The target is shikimate kinase from Paenibacillaceae, an enzyme that phosphorylates shikimate on the route to the aromatic amino acids. The site combines a glycine-rich loop, nonpolar patches and charged side chains, and a 66-residue minibinder meets it with two helices and both ends of its chain.

Target sequence: MSDGKPPRHVVLVGFMGTGKSTVSRRLAELLACGTRDVDAEIVKREGEEIAAIFAGRGEGEFRAAETEALRAVLGAEDALVVATGGGAVLSPINRELMVQRGFVVALTADPEQVIARVSQDPDRPLLQGDVRQRVYKLLEDRKGAYDFAHLTIDTTSLSVDEVVERIAQAISRFRTSQHSI

Starting binder sequence: SESFSEDFQRKARYSRRVLEKIVEEKQKKRREENPGLSEEEEKAAEKKDLEEAQENLWKLLEFSAS

Predicted complex (target, then binder):
Amino acid sequence: MSDGKPPRHVVLVGFMGTGKSTVSRRLAELLACGTRDVDAEIVKREGEEIAAIFAGRGEGEFRAAETEALRAVLGAEDALVVATGGGAVLSPINRELMVQRGFVVALTADPEQVIARVSQDPDRPLLQGDVRQRVYKLLEDRKGAYDFAHLTIDTTSLSVDEVVERIAQAISRFRTSQHSI
Amino acid sequence: SESFSEDFQRKARYSRRVLEKIVEEKQKKRREENPGLSEEEEKAAEKKDLEEAQENLWKLLEFSAS
């Protein structure tokens, strides 16, 4: 399973609206290490915005670029907190990279909380159509997709600081367990 | 400190701006390549472009690190 070495990185996975990037930045501050956003790495490597990759080259090209960006980030020698896209977990190769090189934390939230977070300004909605129906459909399609994570945190009733503290405590216990073996 | 909603909305606005620019360029190119389109044909094509852009925004946000 593991090669006896503690994973170098912390990897955040989870559905949209669960705060992966915000939690990643705050956790990296607490751990005094760097942070990386895989979306930002994709943009850097491809020279195009994610939206442009989707619109011009399609989802398949995006997925390939995502795997290469993830491989590059997780290959870093210094420990990082890594925020990943909600769909990164759909690739078995990506899941293997994440678990091999990092402590994987899944962030979840109740569907109604996701809807509230994505619908913050009802007078100028960013997303069109039946948002409630779409979120429930997407969550159903993602059922079980994050179960491979070492830790799952339901963020529904937690502040960002509370989430970060729980992750930090879990990392400490995980790394102590790995060294004690 | 940034709330969960603030992070999502900031990224969503940025993504929407990028997609809107892509739609604008697509519409400009279509007008240049097809100057004989009727007003009705152009409105239908613009509606399709906007519907596609909205679907791409959903996918982008679903797949993003928000």

The binder's first helix runs past target residues R25, V118 and A51, its second lies against target L127 and R134, and its tail reaches in beside target G17, S21 and D39. All complexes here are modeled, and all binding outcomes are predicted from them rather than measured. Each mutant is made from, and compared with, the best design so far, called the incumbent.

## Mutant 1: Q9E

What happens when Q9E turns an amide in the first helix into an acid?

Result: Predicted affinity stays about the same, and the starting design remains the incumbent. Glutamate still rests against target Q120 but cannot donate glutamine's hydrogen bonds to the backbone of target R117 and V118. Those bonds may add little, or a new contact between binder K59 and target F54 may offset their loss.

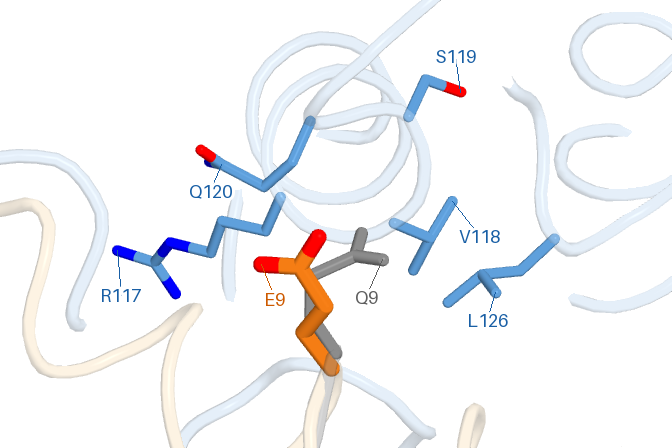
Q9E beside target R117, V118 and Q120, with the old side chain gray, the new one orange and target residues blue. Only one of the repeated predictions is pictured each time, with dashes for its possible hydrogen bonds; the text follows the consensus of the predictions, so the two can differ.

## Mutant 2: S1E+E62Q

S1E+E62Q adds an acid at the N-terminus and removes one from the second helix. How does the exchange fare?

Result: Computed binding holds level, so neither substitution is kept. Binder E1 forms a salt bridge with target R26, which serine only grazes, while position 62 trades its salt bridge with target R142 for hydrogen bonding. The effects may cancel, or each may be small.

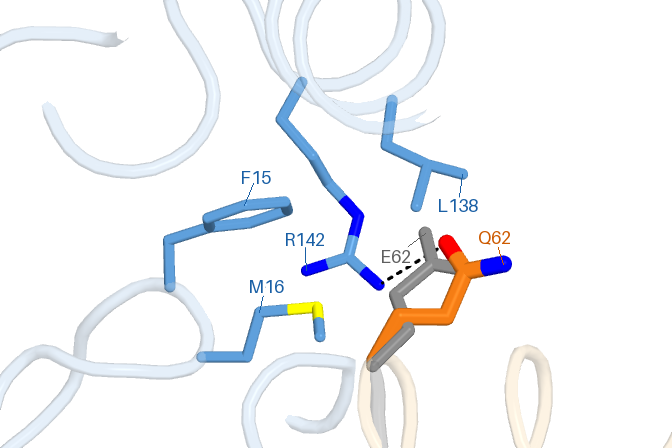
E62Q with target M16, L138 and R142.

## Mutant 3: R10I

Does it matter if R10I replaces a positive side chain in the first helix with a nonpolar one?

Result: Predicted affinity rises, and this mutant becomes the incumbent. Binder R10 sits close to target R25, another positive charge, whereas isoleucine makes no lasting contact with the target. Relief of repulsion is the likely benefit, which suggests that a substitution can help without adding a contact of its own.

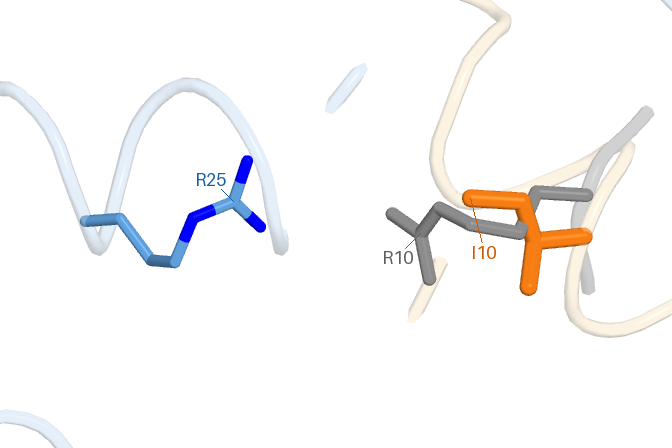
R10I near target R25.

## Mutant 4: L60A

What follows when L60A shortens a nonpolar side chain in the second helix?

Result: Computed binding goes up sharply, and L60A is carried forward. Leucine presses against target I50, A51 and F54, while alanine touches only A51. Nearby, binder N56 now reaches target F54. Leucine may be too bulky for this spot, with alanine letting the helix settle more comfortably.

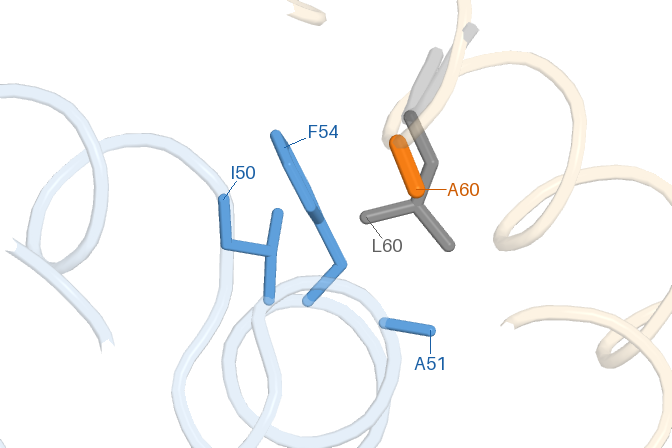
L60A facing target I50, A51 and F54.

## Mutant 5: K11H+A65H

K11H+A65H places histidines in the first helix and the tail. How does the binder respond?

Result: The mutant is expected to be a weaker binder and is set aside. Binder K11 forms salt bridges with target D37 and D39, but H11 finds no regular partner. Binder H65 hydrogen-bonds to those aspartates while giving up alanine's packing against target A83 and T84. Lost charge pairing or crowding at the tail could be responsible, and this pair cannot separate them.

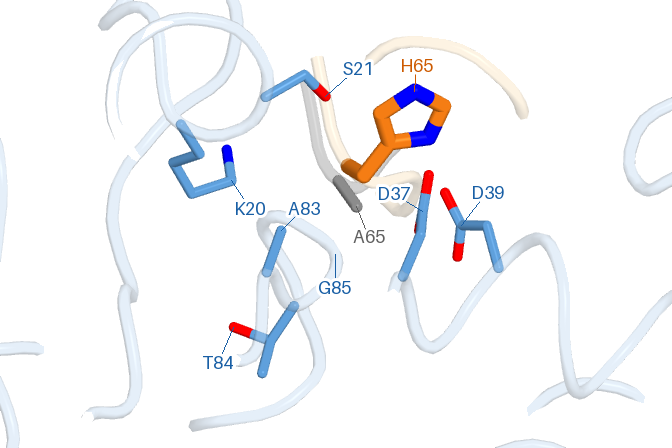
A65H among target S21, D37, D39, A83 and T84.

## Mutant 6: F8Q

What is the effect of F8Q, which exchanges an aromatic ring in the first helix for a polar amide?

Result: Predicted affinity falls steeply, so F8 stays. The ring lies against target M16 and V118. Glutamine keeps the V118 contact and hydrogen-bonds to the backbone of target G17, but loses M16. The new bond apparently cannot replace a broad nonpolar surface covering this patch.

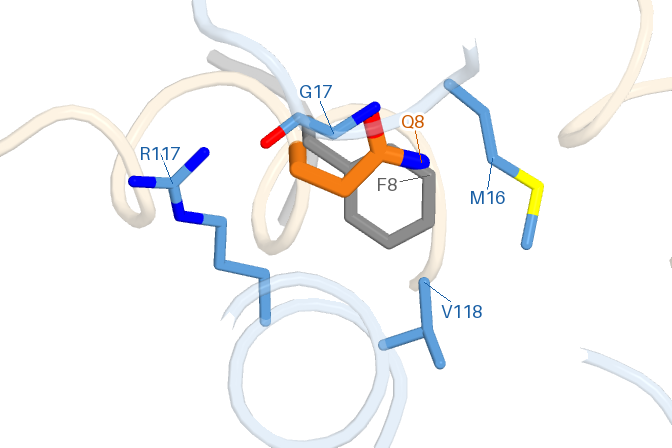
F8Q with target M16, G17 and V118.

## Mutant 7: L19M

L19M puts a longer, more flexible side chain on the first helix. Does that change anything?

Result: Predicted affinity is essentially unchanged, and the incumbent stands. Methionine keeps leucine's contact with target A51 and extends to target A55. Either nonpolar side chain seems adequate against these small alanines.

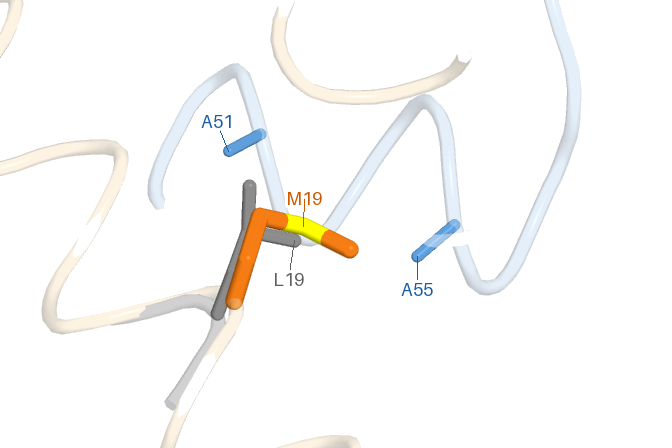
L19M next to target A51 and A55.

## Mutant 8: W58E

How does W58E fare, with an acid replacing tryptophan in the second helix?

Result: Computed binding goes down a long way, and the substitution is dropped. Tryptophan spreads across target M16, L127, V131 and R134. Glutamate loses M16 and V131, and although it forms a salt bridge with R134, binder E55 loses its own bridge to that arginine. The mutant thus seems to surrender nonpolar packing merely to move a charge pair.

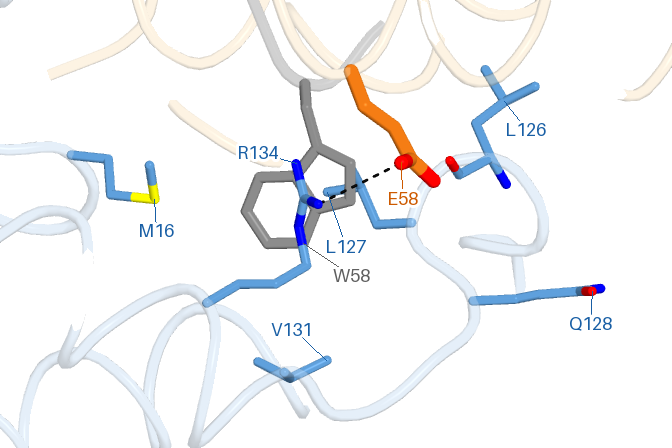
W58E among target M16, L127, V131 and R134.

## Mutant 9: A12R+L57M

What comes of changing both helices at once with A12R+L57M?

Result: Predicted affinity is far lower, and neither substitution is kept. In the incumbent, binder A12 just brushes target L126, and binder L57 rests on target L127. The mutant cannot be placed reliably on the target, so its contacts offer no explanation. Arginine may not fit where alanine does, but either substitution could be at fault.

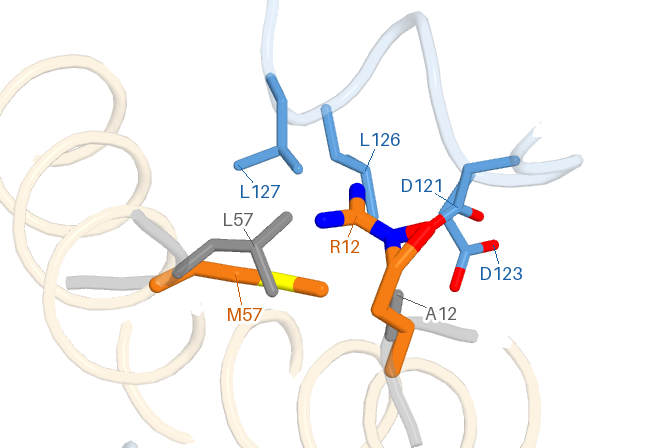
A12R+L57M with target D121, D123, L126 and L127.

## Mutant 10: K11D

K11D reverses a charge in the first helix. Which way does the prediction go?

Result: This mutant is expected to be a much weaker binder, so lysine stays. The salt bridges to target D37 and D39 disappear, and the new aspartate holds no stable contact. Those target acids probably attract lysine and repel aspartate. This also makes the loss of lysine a plausible contributor in K11H+A65H.

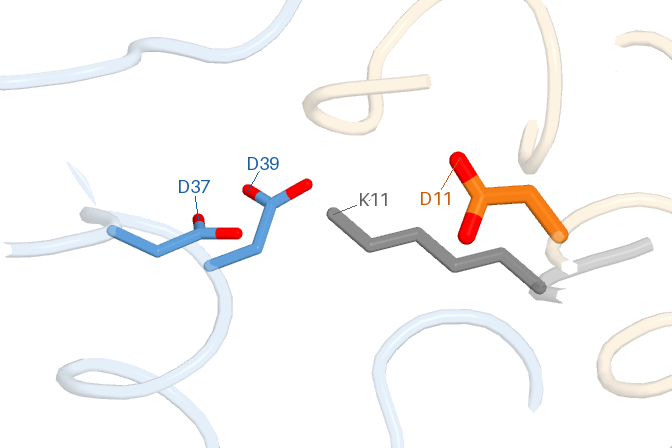
K11D near target D37 and D39.

## Mutant 11: F4W

What does F4W do by enlarging the ring in the binder's N-terminal loop?

Result: Computed binding is about the same, and F4 is retained. Tryptophan occupies much the same pocket, lined by target V23, R117, T155, V160 and V163, and adds a hydrogen bond to the backbone of target L158. The pocket appears to accept the larger ring without rewarding it.

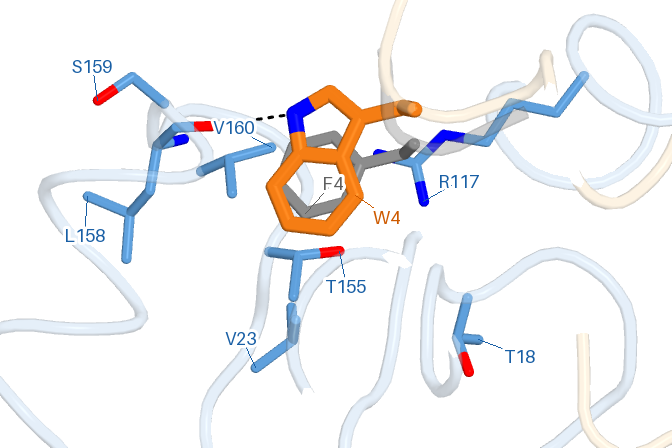
F4W among target V23, R117, T155, L158 and V160.

## Mutant 12: W58L

How does leucine compare with tryptophan when W58L keeps this position nonpolar?

Result: Predicted affinity is lower, and the incumbent keeps W58. Leucine touches target R134 but no longer reaches target M16, L127 or V131. The penalty is milder than with glutamate, suggesting that both nonpolar character and size matter here.

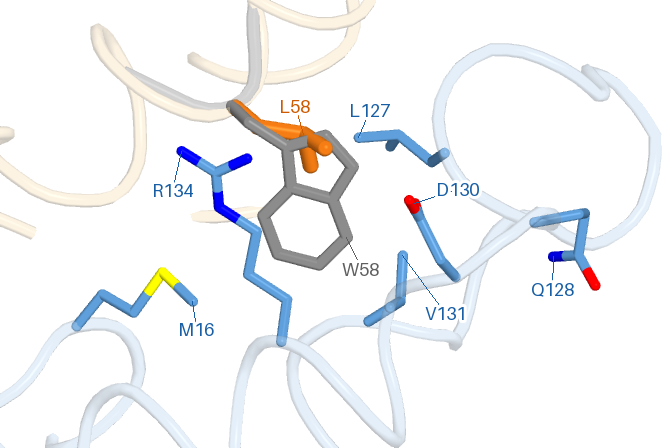
W58L with target M16, L127, V131 and R134.

## Mutant 13: L19Y

L19Y brings a hydroxyl-bearing ring to the first helix. What is the outcome?

Result: Computed binding goes down, so leucine remains. Tyrosine lies against target A51 and A55 and hydrogen-bonds to the A51 backbone. Elsewhere, binder R13, R16 and I22 lose contacts with target L126, P125 and A52, respectively. Since flexible methionine is tolerated, the rigid ring may be nudging the helix out of position.

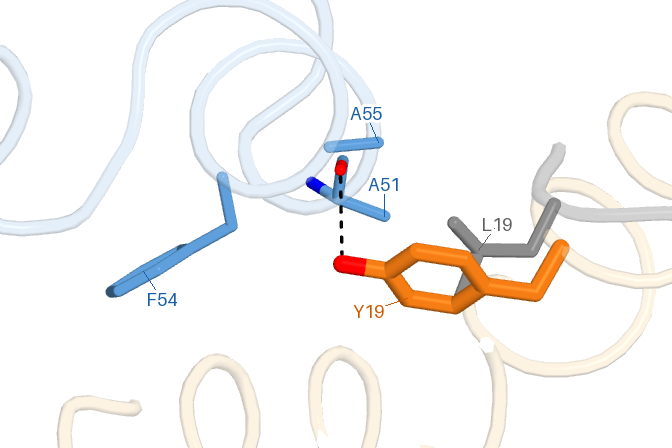
L19Y beside target A51, F54 and A55.

## Mutant 14: Q54D

What happens when Q54D puts a short acidic side chain in the second helix?

Result: Predicted affinity is higher, and the mutant takes over as incumbent. Glutamine leans on target Q128, whereas aspartate accepts a hydrogen bond from the backbone of target L127. That bond may help seat the helix against this target loop, but other contacts with the loop are lost, so the contacts explain the gain only partly.

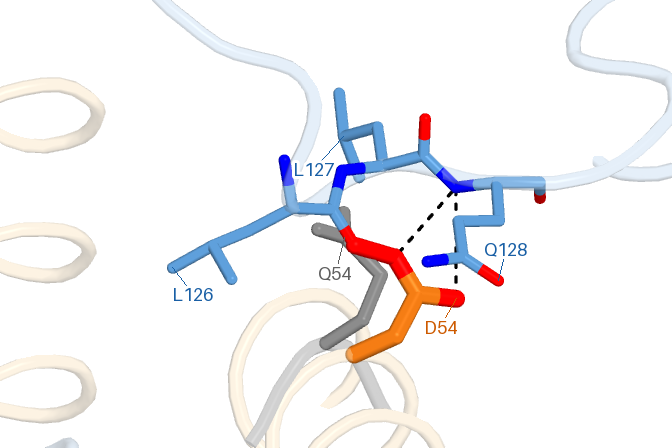
Q54D with target L126, L127 and Q128.

## Mutant 15: E2K

Does reversing a charge near the N-terminus with E2K make a difference?

Result: Predicted affinity hardly moves, and E2K is not kept. Glutamate only skims target T22 and V160, and lysine makes no persistent contact. The position seems too loosely engaged for its charge to matter much.

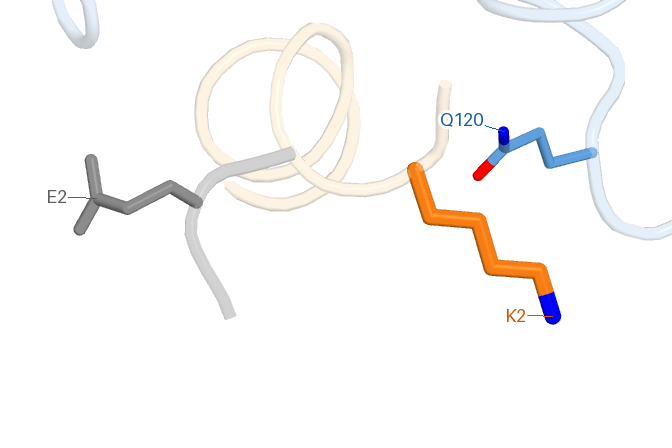
E2K near target Q120, with the old binder laid onto the new pose.

## Mutant 16: A65S+S66V

A65S+S66V adds a hydroxyl at one tail position and removes one from the next. How does the pair perform?

Result: The mutant is expected to be a stronger binder, and both substitutions are carried forward. Binder S65 adds side-chain hydrogen bonds to target D37 and D39 while staying against target A83. At position 66, the backbone hydrogen bond moves from target G19 to G17. A small donor plausibly suits the acidic pocket, though neither substitution is tested alone.

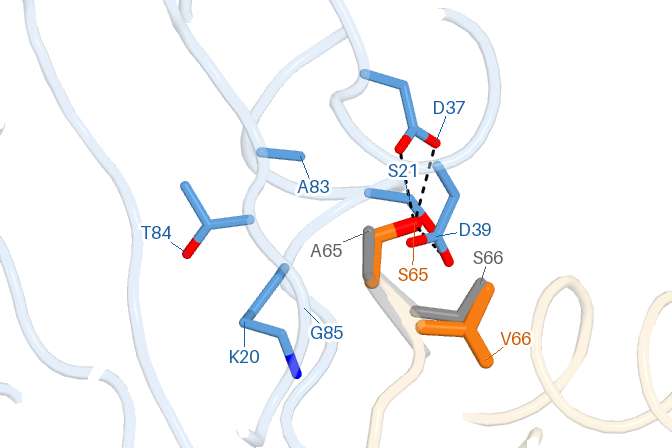
A65S+S66V among target S21, D37, D39 and A83.

## Mutant 17: F4Y

What does a hydroxyl on the N-terminal ring do in F4Y?

Result: Computed binding stays level, and the incumbent is unchanged. Tyrosine hydrogen-bonds to the backbone of target L158 and S159 and keeps contact with target R117, T155 and V160, but loses V163. As with tryptophan, extra hydrogen bonding brings no evident advantage, perhaps because it only replaces bonds to water.

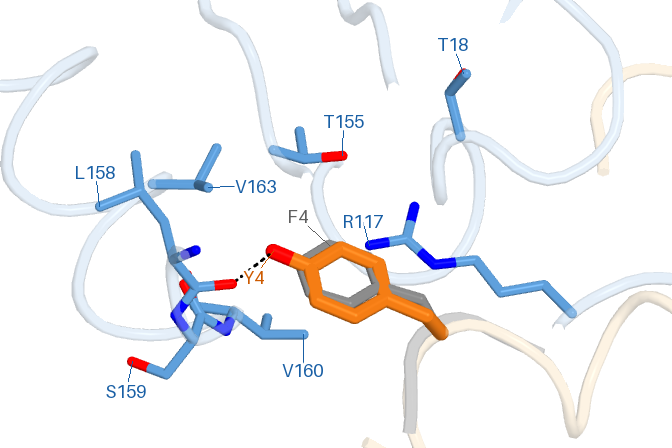
F4Y with target R117, L158, S159, V160 and V163.

## What the predictions favor

The best design in the series is mutant 16, which carries R10I+Q54D+L60A+A65S+S66V. Its predicted affinity is far higher than that of the starting design, and its interface is modeled with confidence.

Final binder sequence: SESFSEDFQIKARYSRRVLEKIVEEKQKKRREENPGLSEEEEKAAEKKDLEEADENLWKALEFSSV

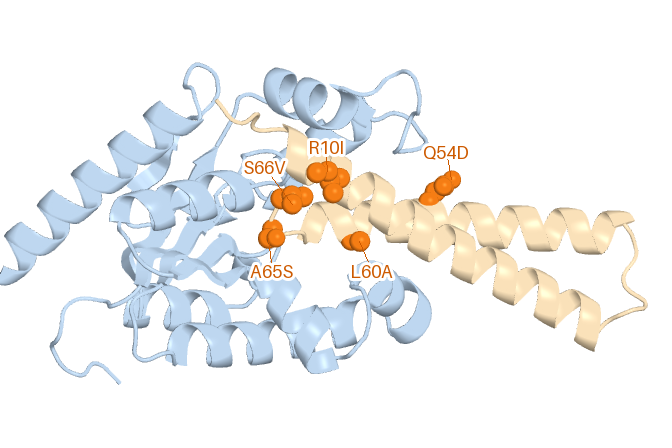
The whole final complex, with the target pale blue, the binder pale orange and side chains that differ from the start as orange spheres.

The predictions favor large aromatic side chains at binder positions 8 and 58, covering the nonpolar surface around target M16, V118, L127 and V131, and a positive charge at position 11, facing target D37 and D39. Binder position 4 accepts phenylalanine, tyrosine or tryptophan about equally. Binder F63 also nests among target F54, F62 and L90, but no mutant tests its importance.

Elsewhere, the predictions prefer an uncharged residue at binder position 10 near target R25, a small one at 60, aspartate at 54, and leucine or methionine at 19. In the tail they favor serine and valine together at 65 and 66.

The changes to avoid are shrinking the aromatic side chains at 8 and 58 or making them polar, placing like charges near target R25 or the target aspartates, and putting leucine at 60 or tyrosine at 19. The pairs K11H+A65H and A12R+L57M are also disfavored. Against this target, side-chain fit and compatible charge are better guides to predicted affinity than an added hydrogen bond alone.